Engineer: The target is a death domain-containing protein from the sponge Amphimedon queenslandica. The site spans a largely acidic helical face and nearby loops, including the C-terminal tail.

The target sequence is MAASKNLPTELLLSSSQLTIDQLFYVADLLERCGFPQTRWYELGLTVGLHKDTLDAIKRDNDTTDDCLTEFLSKWLSRADSVDSKGGATFNSLSDALKSMNENAVVEKLDSIPVVQDSVQDW

The starting binder, a 124-residue nanobody, is QVQLQESGGGLVQPGSSLRLSCAASGFTMKYYAMHWVRQAPGKGPEWVSSIGGGGDTTNYATSVKGRFSISRDNPSKTLYLQMNSLRPEDSAVYYCARDPNYYAGESMEGLDYRGQGTQVTVSS

Analyst: At the start, the binder's CDR1 lies against target Phe24, Ala27, Asp28 and Glu31, while framework and CDR3 residues surround the tail's Trp122. Numbering is sequential along each chain and follows no antibody scheme. All structures here are computer models, and the binding effects are predicted from them, not measured.

Engineer: The first substitution is D112N in CDR3, where the aspartate rests against target Gln116. Where does this variant land relative to the starting design?

Analyst: Above it in predicted binding, so it becomes the current lead. Asn112 only grazes the tail, but binder Arg98 gains a salt bridge to target Asp117, and binder Tyr113 moves its hydrogen bond from Gln116 to Asp117. Binder Tyr31 also settles against target Glu31. Meanwhile, binder Gln39 loses contact with target Trp122, and binder Leu111 loses its backbone hydrogen bond to target Val119. Removing a negative charge plausibly lets the acidic tail sit more comfortably.

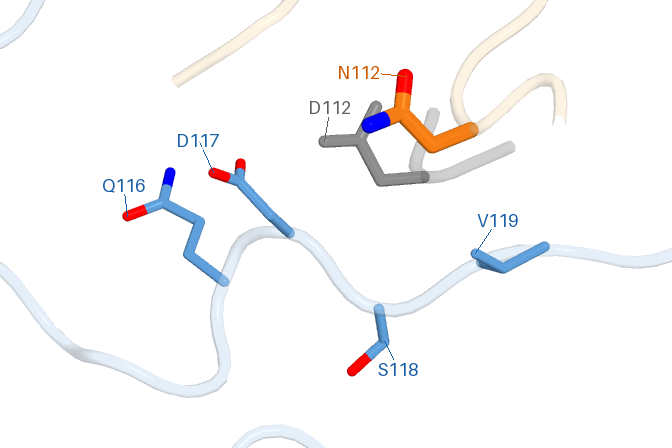
D112N is shown with the old side chain gray, the new one orange, and target Gln116, Asp117, Ser118 and Val119 blue. Each close-up shows one of several predicted models, with close polar atoms joined by dashes; the text counts only contacts that most of the models share.

Engineer: N101D changes a CDR3 asparagine that just brushes target Lys5 and Asp21. Is it an improvement or a regression?

Analyst: Neither; it is predicted to perform on par, and Asn101 stays. The aspartate skims target Ser4 and Lys5, and the salt bridge from binder Arg98 to target Asp117 disappears. The position seems too peripheral for the new charge to find a firm partner.

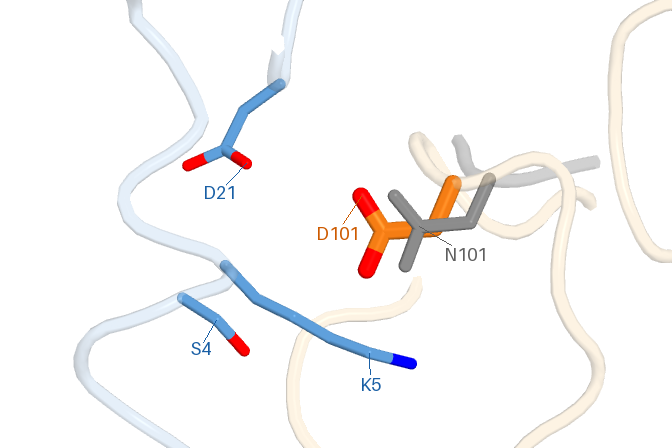
N101D is shown with target Ser4, Lys5 and Asp21.

Engineer: K30T replaces a CDR1 lysine that forms a salt bridge with target Asp65. What happens to binding?

Analyst: It is predicted to fall sharply, so Lys30 stays. The variant cannot be placed reliably on the target, leaving its contacts unknown. Short, neutral threonine presumably cannot replace a long, positive side chain beside this acidic patch.

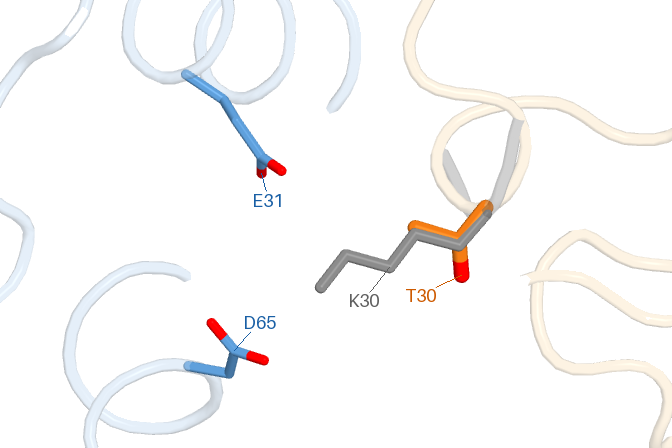
K30T is laid onto the earlier design's pose, beside target Glu31 and Asp65.

Engineer: Y31L+Y113S changes two loops. In CDR1, Tyr31 lies against target Phe24, Ala27, Asp28 and Glu31, hydrogen-bonding to the last. In CDR3, Tyr113 touches and hydrogen-bonds to target Asp117. Is binding preserved, improved or reduced?

Analyst: Greatly reduced in the prediction, and both tyrosines stay. No dependable pose emerges. Each substitution removes an aromatic ring that holds a hydrogen-bond donor next to a carboxylate, so either or both could be responsible.

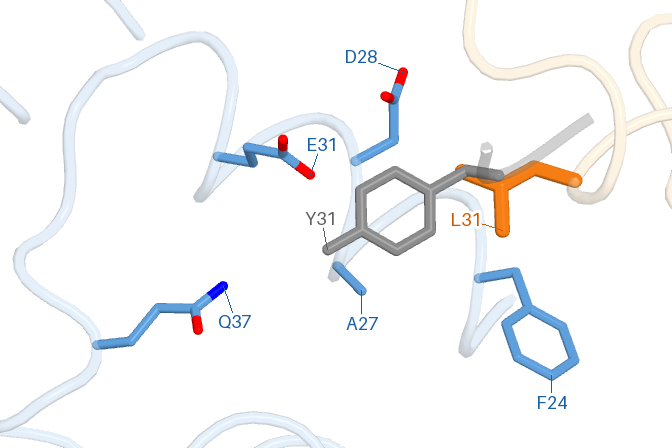
Y31L is shown with target Phe24, Ala27, Asp28, Glu31 and Gln37.

Engineer: G54K replaces a CDR2 glycine with no consistent target contact. Is binding stronger or weaker?

Analyst: Stronger, as modelled, and Lys54 joins the current lead. The lysine has no stable partner in this model either, so contacts do not explain the gain. Longer-range attraction to the acidic target is one possibility.

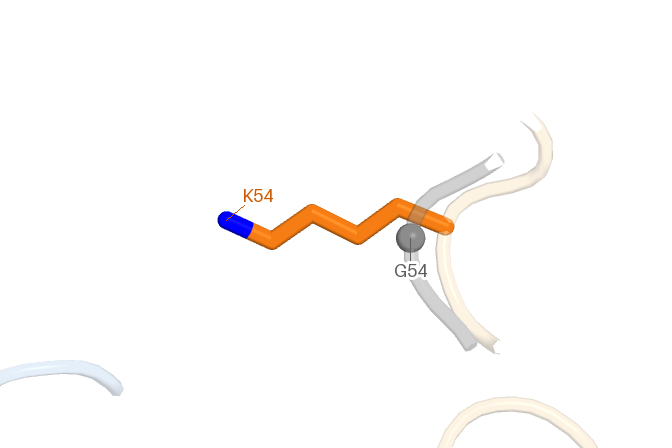
G54K is shown with no target residue close enough to draw.

Engineer: T28I is in CDR1. The threonine hydrogen-bonds to target Asp28 through both backbone and side chain, and touches target Glu31. Where does the variant land relative to the current lead?

Analyst: Above it in the predictions, so Ile28 is carried forward. It gives up the side-chain hydrogen bond, keeps the backbone one, and lies across target Asp28, Glu31 and Arg32. Even charged residues offer carbon surface to pack against, and the larger side chain may make better use of it.

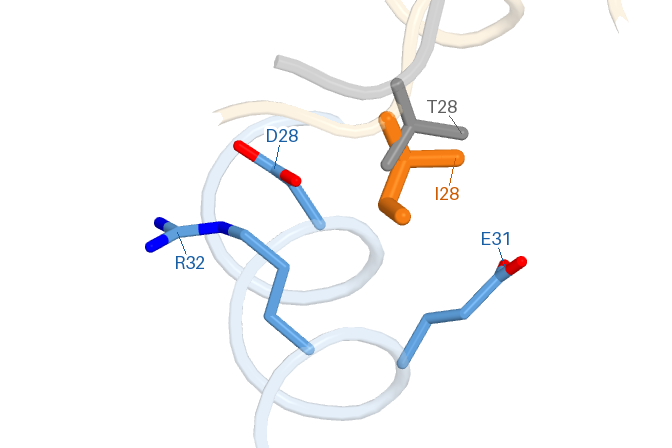
T28I is shown with target Asp28, Glu31 and Arg32.

Engineer: Y31I replaces the CDR1 tyrosine that covers target Phe24, Ala27 and Asp28 and hydrogen-bonds to Glu31. An improvement or a regression?

Analyst: A large predicted regression, so the current lead stands. The variant has no trustworthy placement. Branched isoleucine lacks both the flat ring and the hydrogen-bond donor, and either loss may matter on this helix.

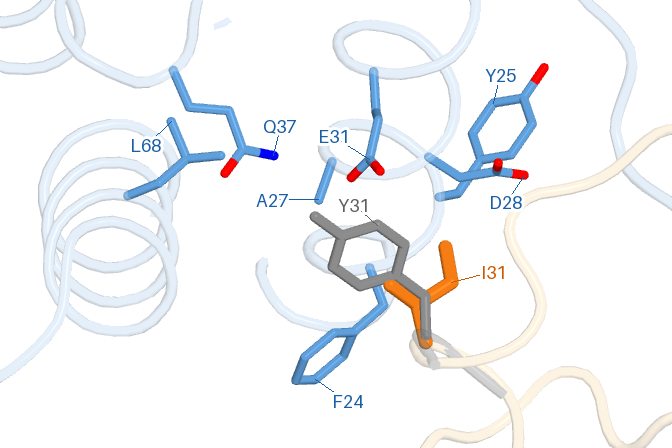
Y31I is laid onto the earlier design's pose, with target residues including Phe24, Ala27, Asp28 and Glu31.

Engineer: Y31W+P100Y changes that same tyrosine along with a CDR3 proline that makes no lasting target contact. What happens to binding?

Analyst: It is predicted to go up, and both substitutions are kept. Trp31 retains the tyrosine's contacts, including the hydrogen bond to target Glu31, and extends to target Asp65 and Leu68. Tyr100 meets target Asp21, and binder Tyr103 now leans on target Phe24. Both new rings probably add useful contact, but their shares cannot be separated here.

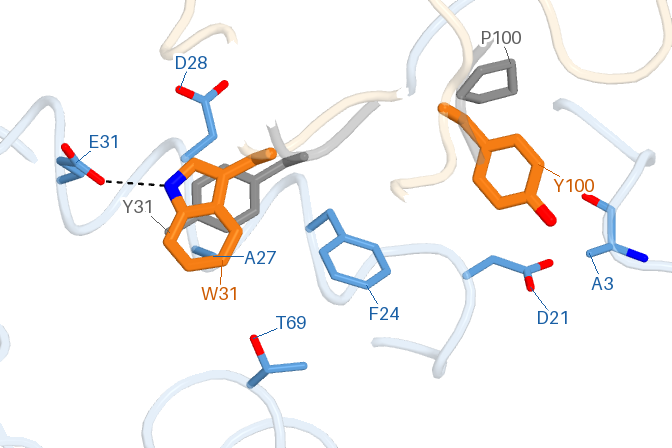
Y31W+P100Y is shown with target residues including Asp21, Phe24, Ala27, Asp28 and Glu31.

Engineer: Y100V replaces the new CDR3 tyrosine resting on target Asp21. Is binding preserved, improved or reduced?

Analyst: Reduced, by prediction, so Tyr100 stays. Valine, like the original proline, makes no persistent contact. That suggests this position needs enough reach to meet the target.

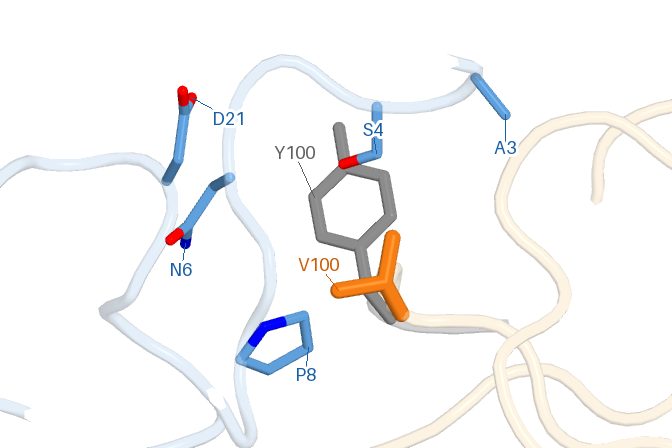
Y100V is shown with target Ala3, Ser4, Asn6, Pro8 and Asp21.

Engineer: M108I alters a CDR3 methionine that sits against target Trp122. Stronger or weaker?

Analyst: Neither; computed binding is about equal, and Met108 remains. Isoleucine touches the same tryptophan, so either hydrophobic side chain appears to serve.

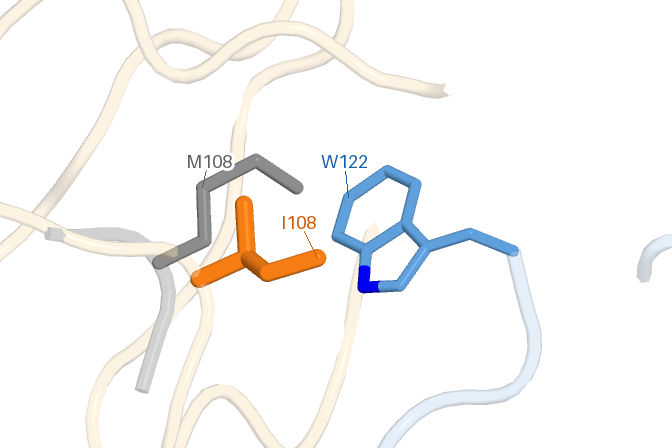
M108I is shown with target Trp122.

Engineer: Y102S replaces a CDR3 tyrosine in contact with target Phe24. Where does this variant land?

Analyst: Above the current lead in predicted binding, and it takes over. Serine still touches Phe24, so the contacts offer no clear explanation. With binder Trp31 and Tyr103 also gathered around that ring, a smaller residue may ease crowding.

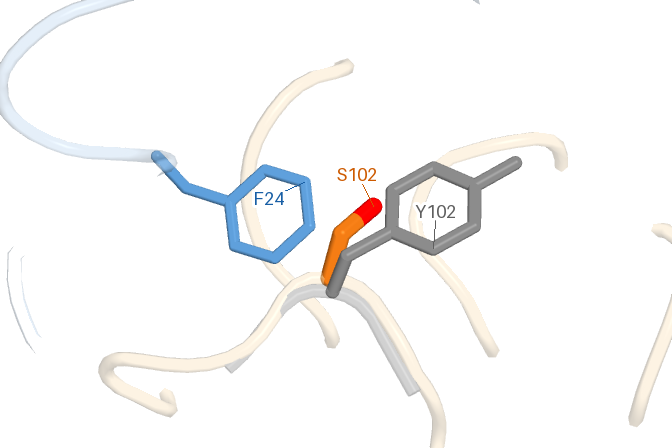
Y102S is shown with target Phe24.

Engineer: L111F changes a CDR3 leucine whose backbone now hydrogen-bonds to the backbone of target Gln120. Is that an improvement or a regression?

Analyst: Neither; it is modelled as on par, and Leu111 stays. Phenylalanine reaches target Trp122, but binder Ala97 loses touch with that tryptophan, and binder Arg114 no longer rests against target Gln120. The gain and losses may cancel.

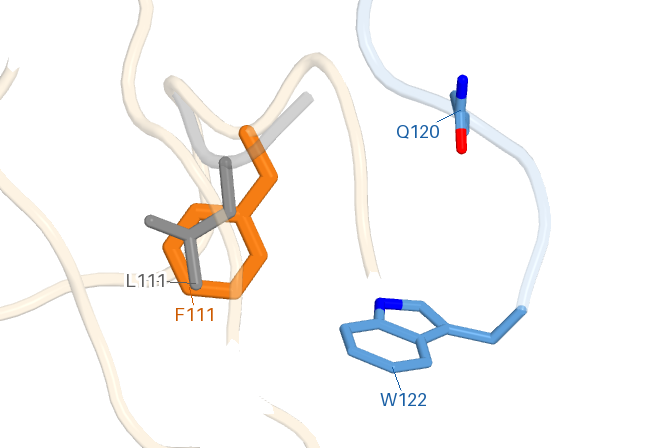
L111F is shown with target Gln120 and Trp122.

Engineer: I28Q replaces the CDR1 isoleucine that spans target Asp28, Glu31 and Arg32 and makes a backbone hydrogen bond to Asp28. What happens to binding?

Analyst: It is expected to stay put, and the current lead keeps Ile28. Glutamine holds the backbone bond but packs only against Glu31, while binder Tyr113 gains packing against target Asp117. Since a polar residue matches isoleucine, being larger than threonine may matter more here than being hydrophobic.

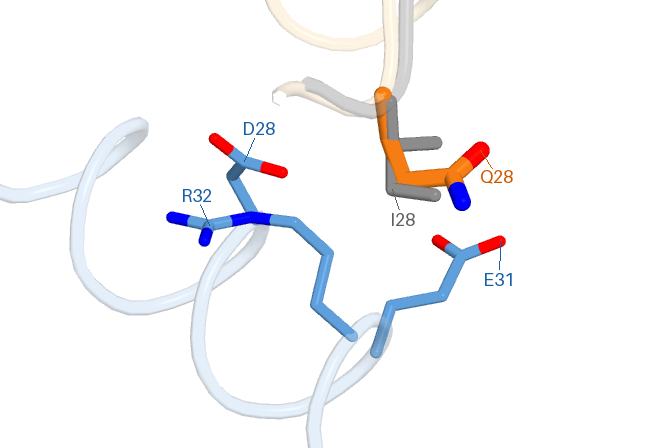
I28Q is shown with target Asp28, Glu31 and Arg32.

Engineer: Y32V changes a CDR1 tyrosine that both lies against and hydrogen-bonds to target Asp28. Is binding preserved, improved or reduced?

Analyst: Predicted binding is much reduced, so Tyr32 stays. Valine makes no sustained contact with the target. It is probably too short to reach the aspartate, and it has no hydroxyl to offer the carboxylate.

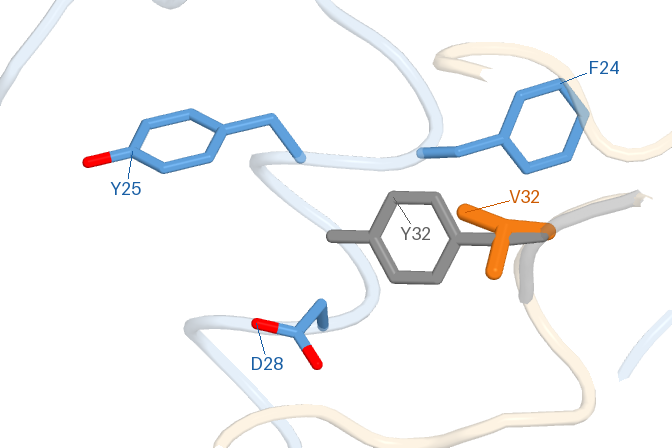
Y32V is shown with target Phe24, Tyr25 and Asp28.

Engineer: W31K replaces the CDR1 tryptophan covering target Phe24, Ala27, Asp28, Asp65 and Leu68 and hydrogen-bonding to Glu31. Stronger or weaker?

Analyst: Far weaker, as computed, and Trp31 is retained. The model finds no convincing bound arrangement. Even among acidic neighbours, a positive charge and a flexible hydrogen-bond donor apparently cannot stand in for a broad ring.

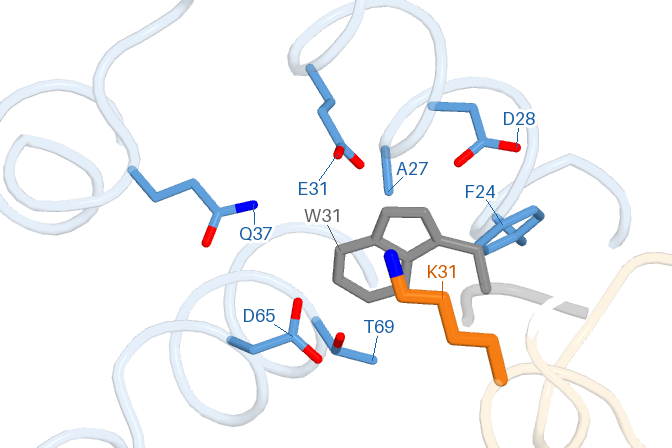
W31K is shown with target residues including Phe24, Asp28, Glu31 and Asp65.

Engineer: F27Y adds a hydroxyl to a CDR1 phenylalanine that only grazes target Asp28 and Arg32. Where does it land relative to the current lead?

Analyst: On par in the predictions, so Phe27 stays. Tyrosine makes the same glancing contacts, and binder Tyr113 picks up packing against target Asp117. The hydroxyl seems to find no useful partner.

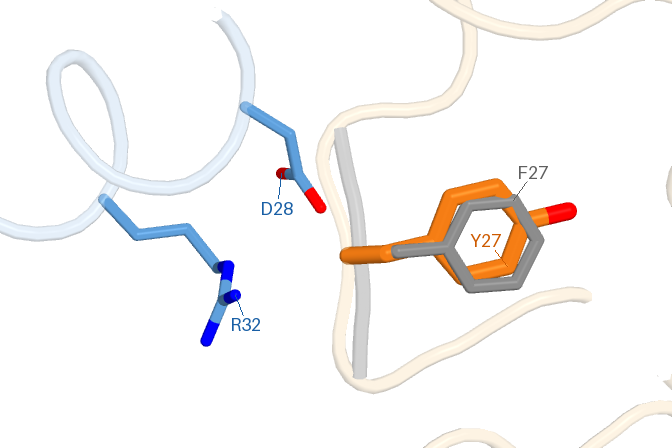
F27Y is shown with target Asp28 and Arg32.

Engineer: W31L returns to the CDR1 tryptophan that links the target's Phe24 to Glu31 stretch with Asp65 and Leu68. An improvement or a regression?

Analyst: A large regression in predicted binding, and Trp31 stays. The pose is too uncertain to assign contacts. Leucine, isoleucine and lysine all fare badly here, which suggests a need for an aromatic ring, perhaps together with the hydrogen-bond donor that tyrosine and tryptophan both carry.

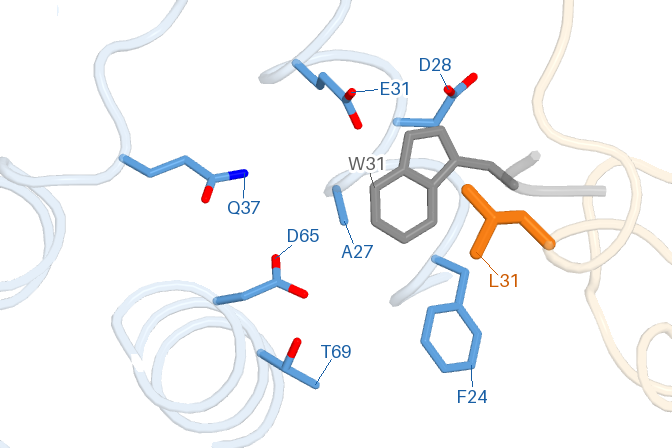
W31L is shown with target residues including Phe24, Asp28, Glu31 and Asp65.

Engineer: Which design is best overall?

Analyst: The one carrying T28I+Y31W+G54K+P100Y+Y102S+D112N. Its predicted binding is far better than the starting design's, and its interface is modelled with confidence. In that model, binder Lys54 forms a salt bridge with target Asp66, and binder Asn112 hydrogen-bonds to target Asp117. Neither contact is evident when those substitutions first appear.

Its sequence is QVQLQESGGGLVQPGSSLRLSCAASGFIMKWYAMHWVRQAPGKGPEWVSSIGGKGDTTNYATSVKGRFSISRDNPSKTLYLQMNSLRPEDSAVYYCARDYNSYAGESMEGLNYRGQGTQVTVSS

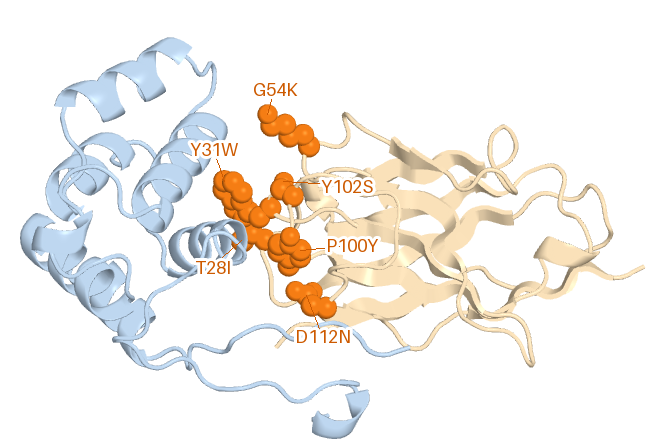
The final complex is shown with the target pale blue, the binder pale orange, and side chains that differ from the start as orange spheres.

Engineer: What does this target want from a binder?

Analyst: On the helical face, the predictions favor a closely fitted CDR1. That means lysine at position 30 to pair with target Glu31 and Asp65, a broad aromatic at 31 to cover the helix and hydrogen-bond to Glu31, and tyrosine at 32 to engage target Asp28. Binder position 28 supplies a backbone hydrogen bond and accepts isoleucine or glutamine. Around that core, they favor lysine at 54, tyrosine's reach at 100, and a small serine at 102.

At the tail, they favor neutral asparagine over aspartate at binder position 112, with Arg98 and Tyr113 helping it hold target Asp117. Target Trp122 nestles among binder Val37, Pro45, Tyr95, Ala97, Met108 and Arg114, and the hydrophobic swaps at 108 and 111 bring no predicted gain. The changes to avoid are those with the largest predicted losses: removing the lysine at 30, or trading the aromatic rings at 31 and 32 for non-aromatic side chains.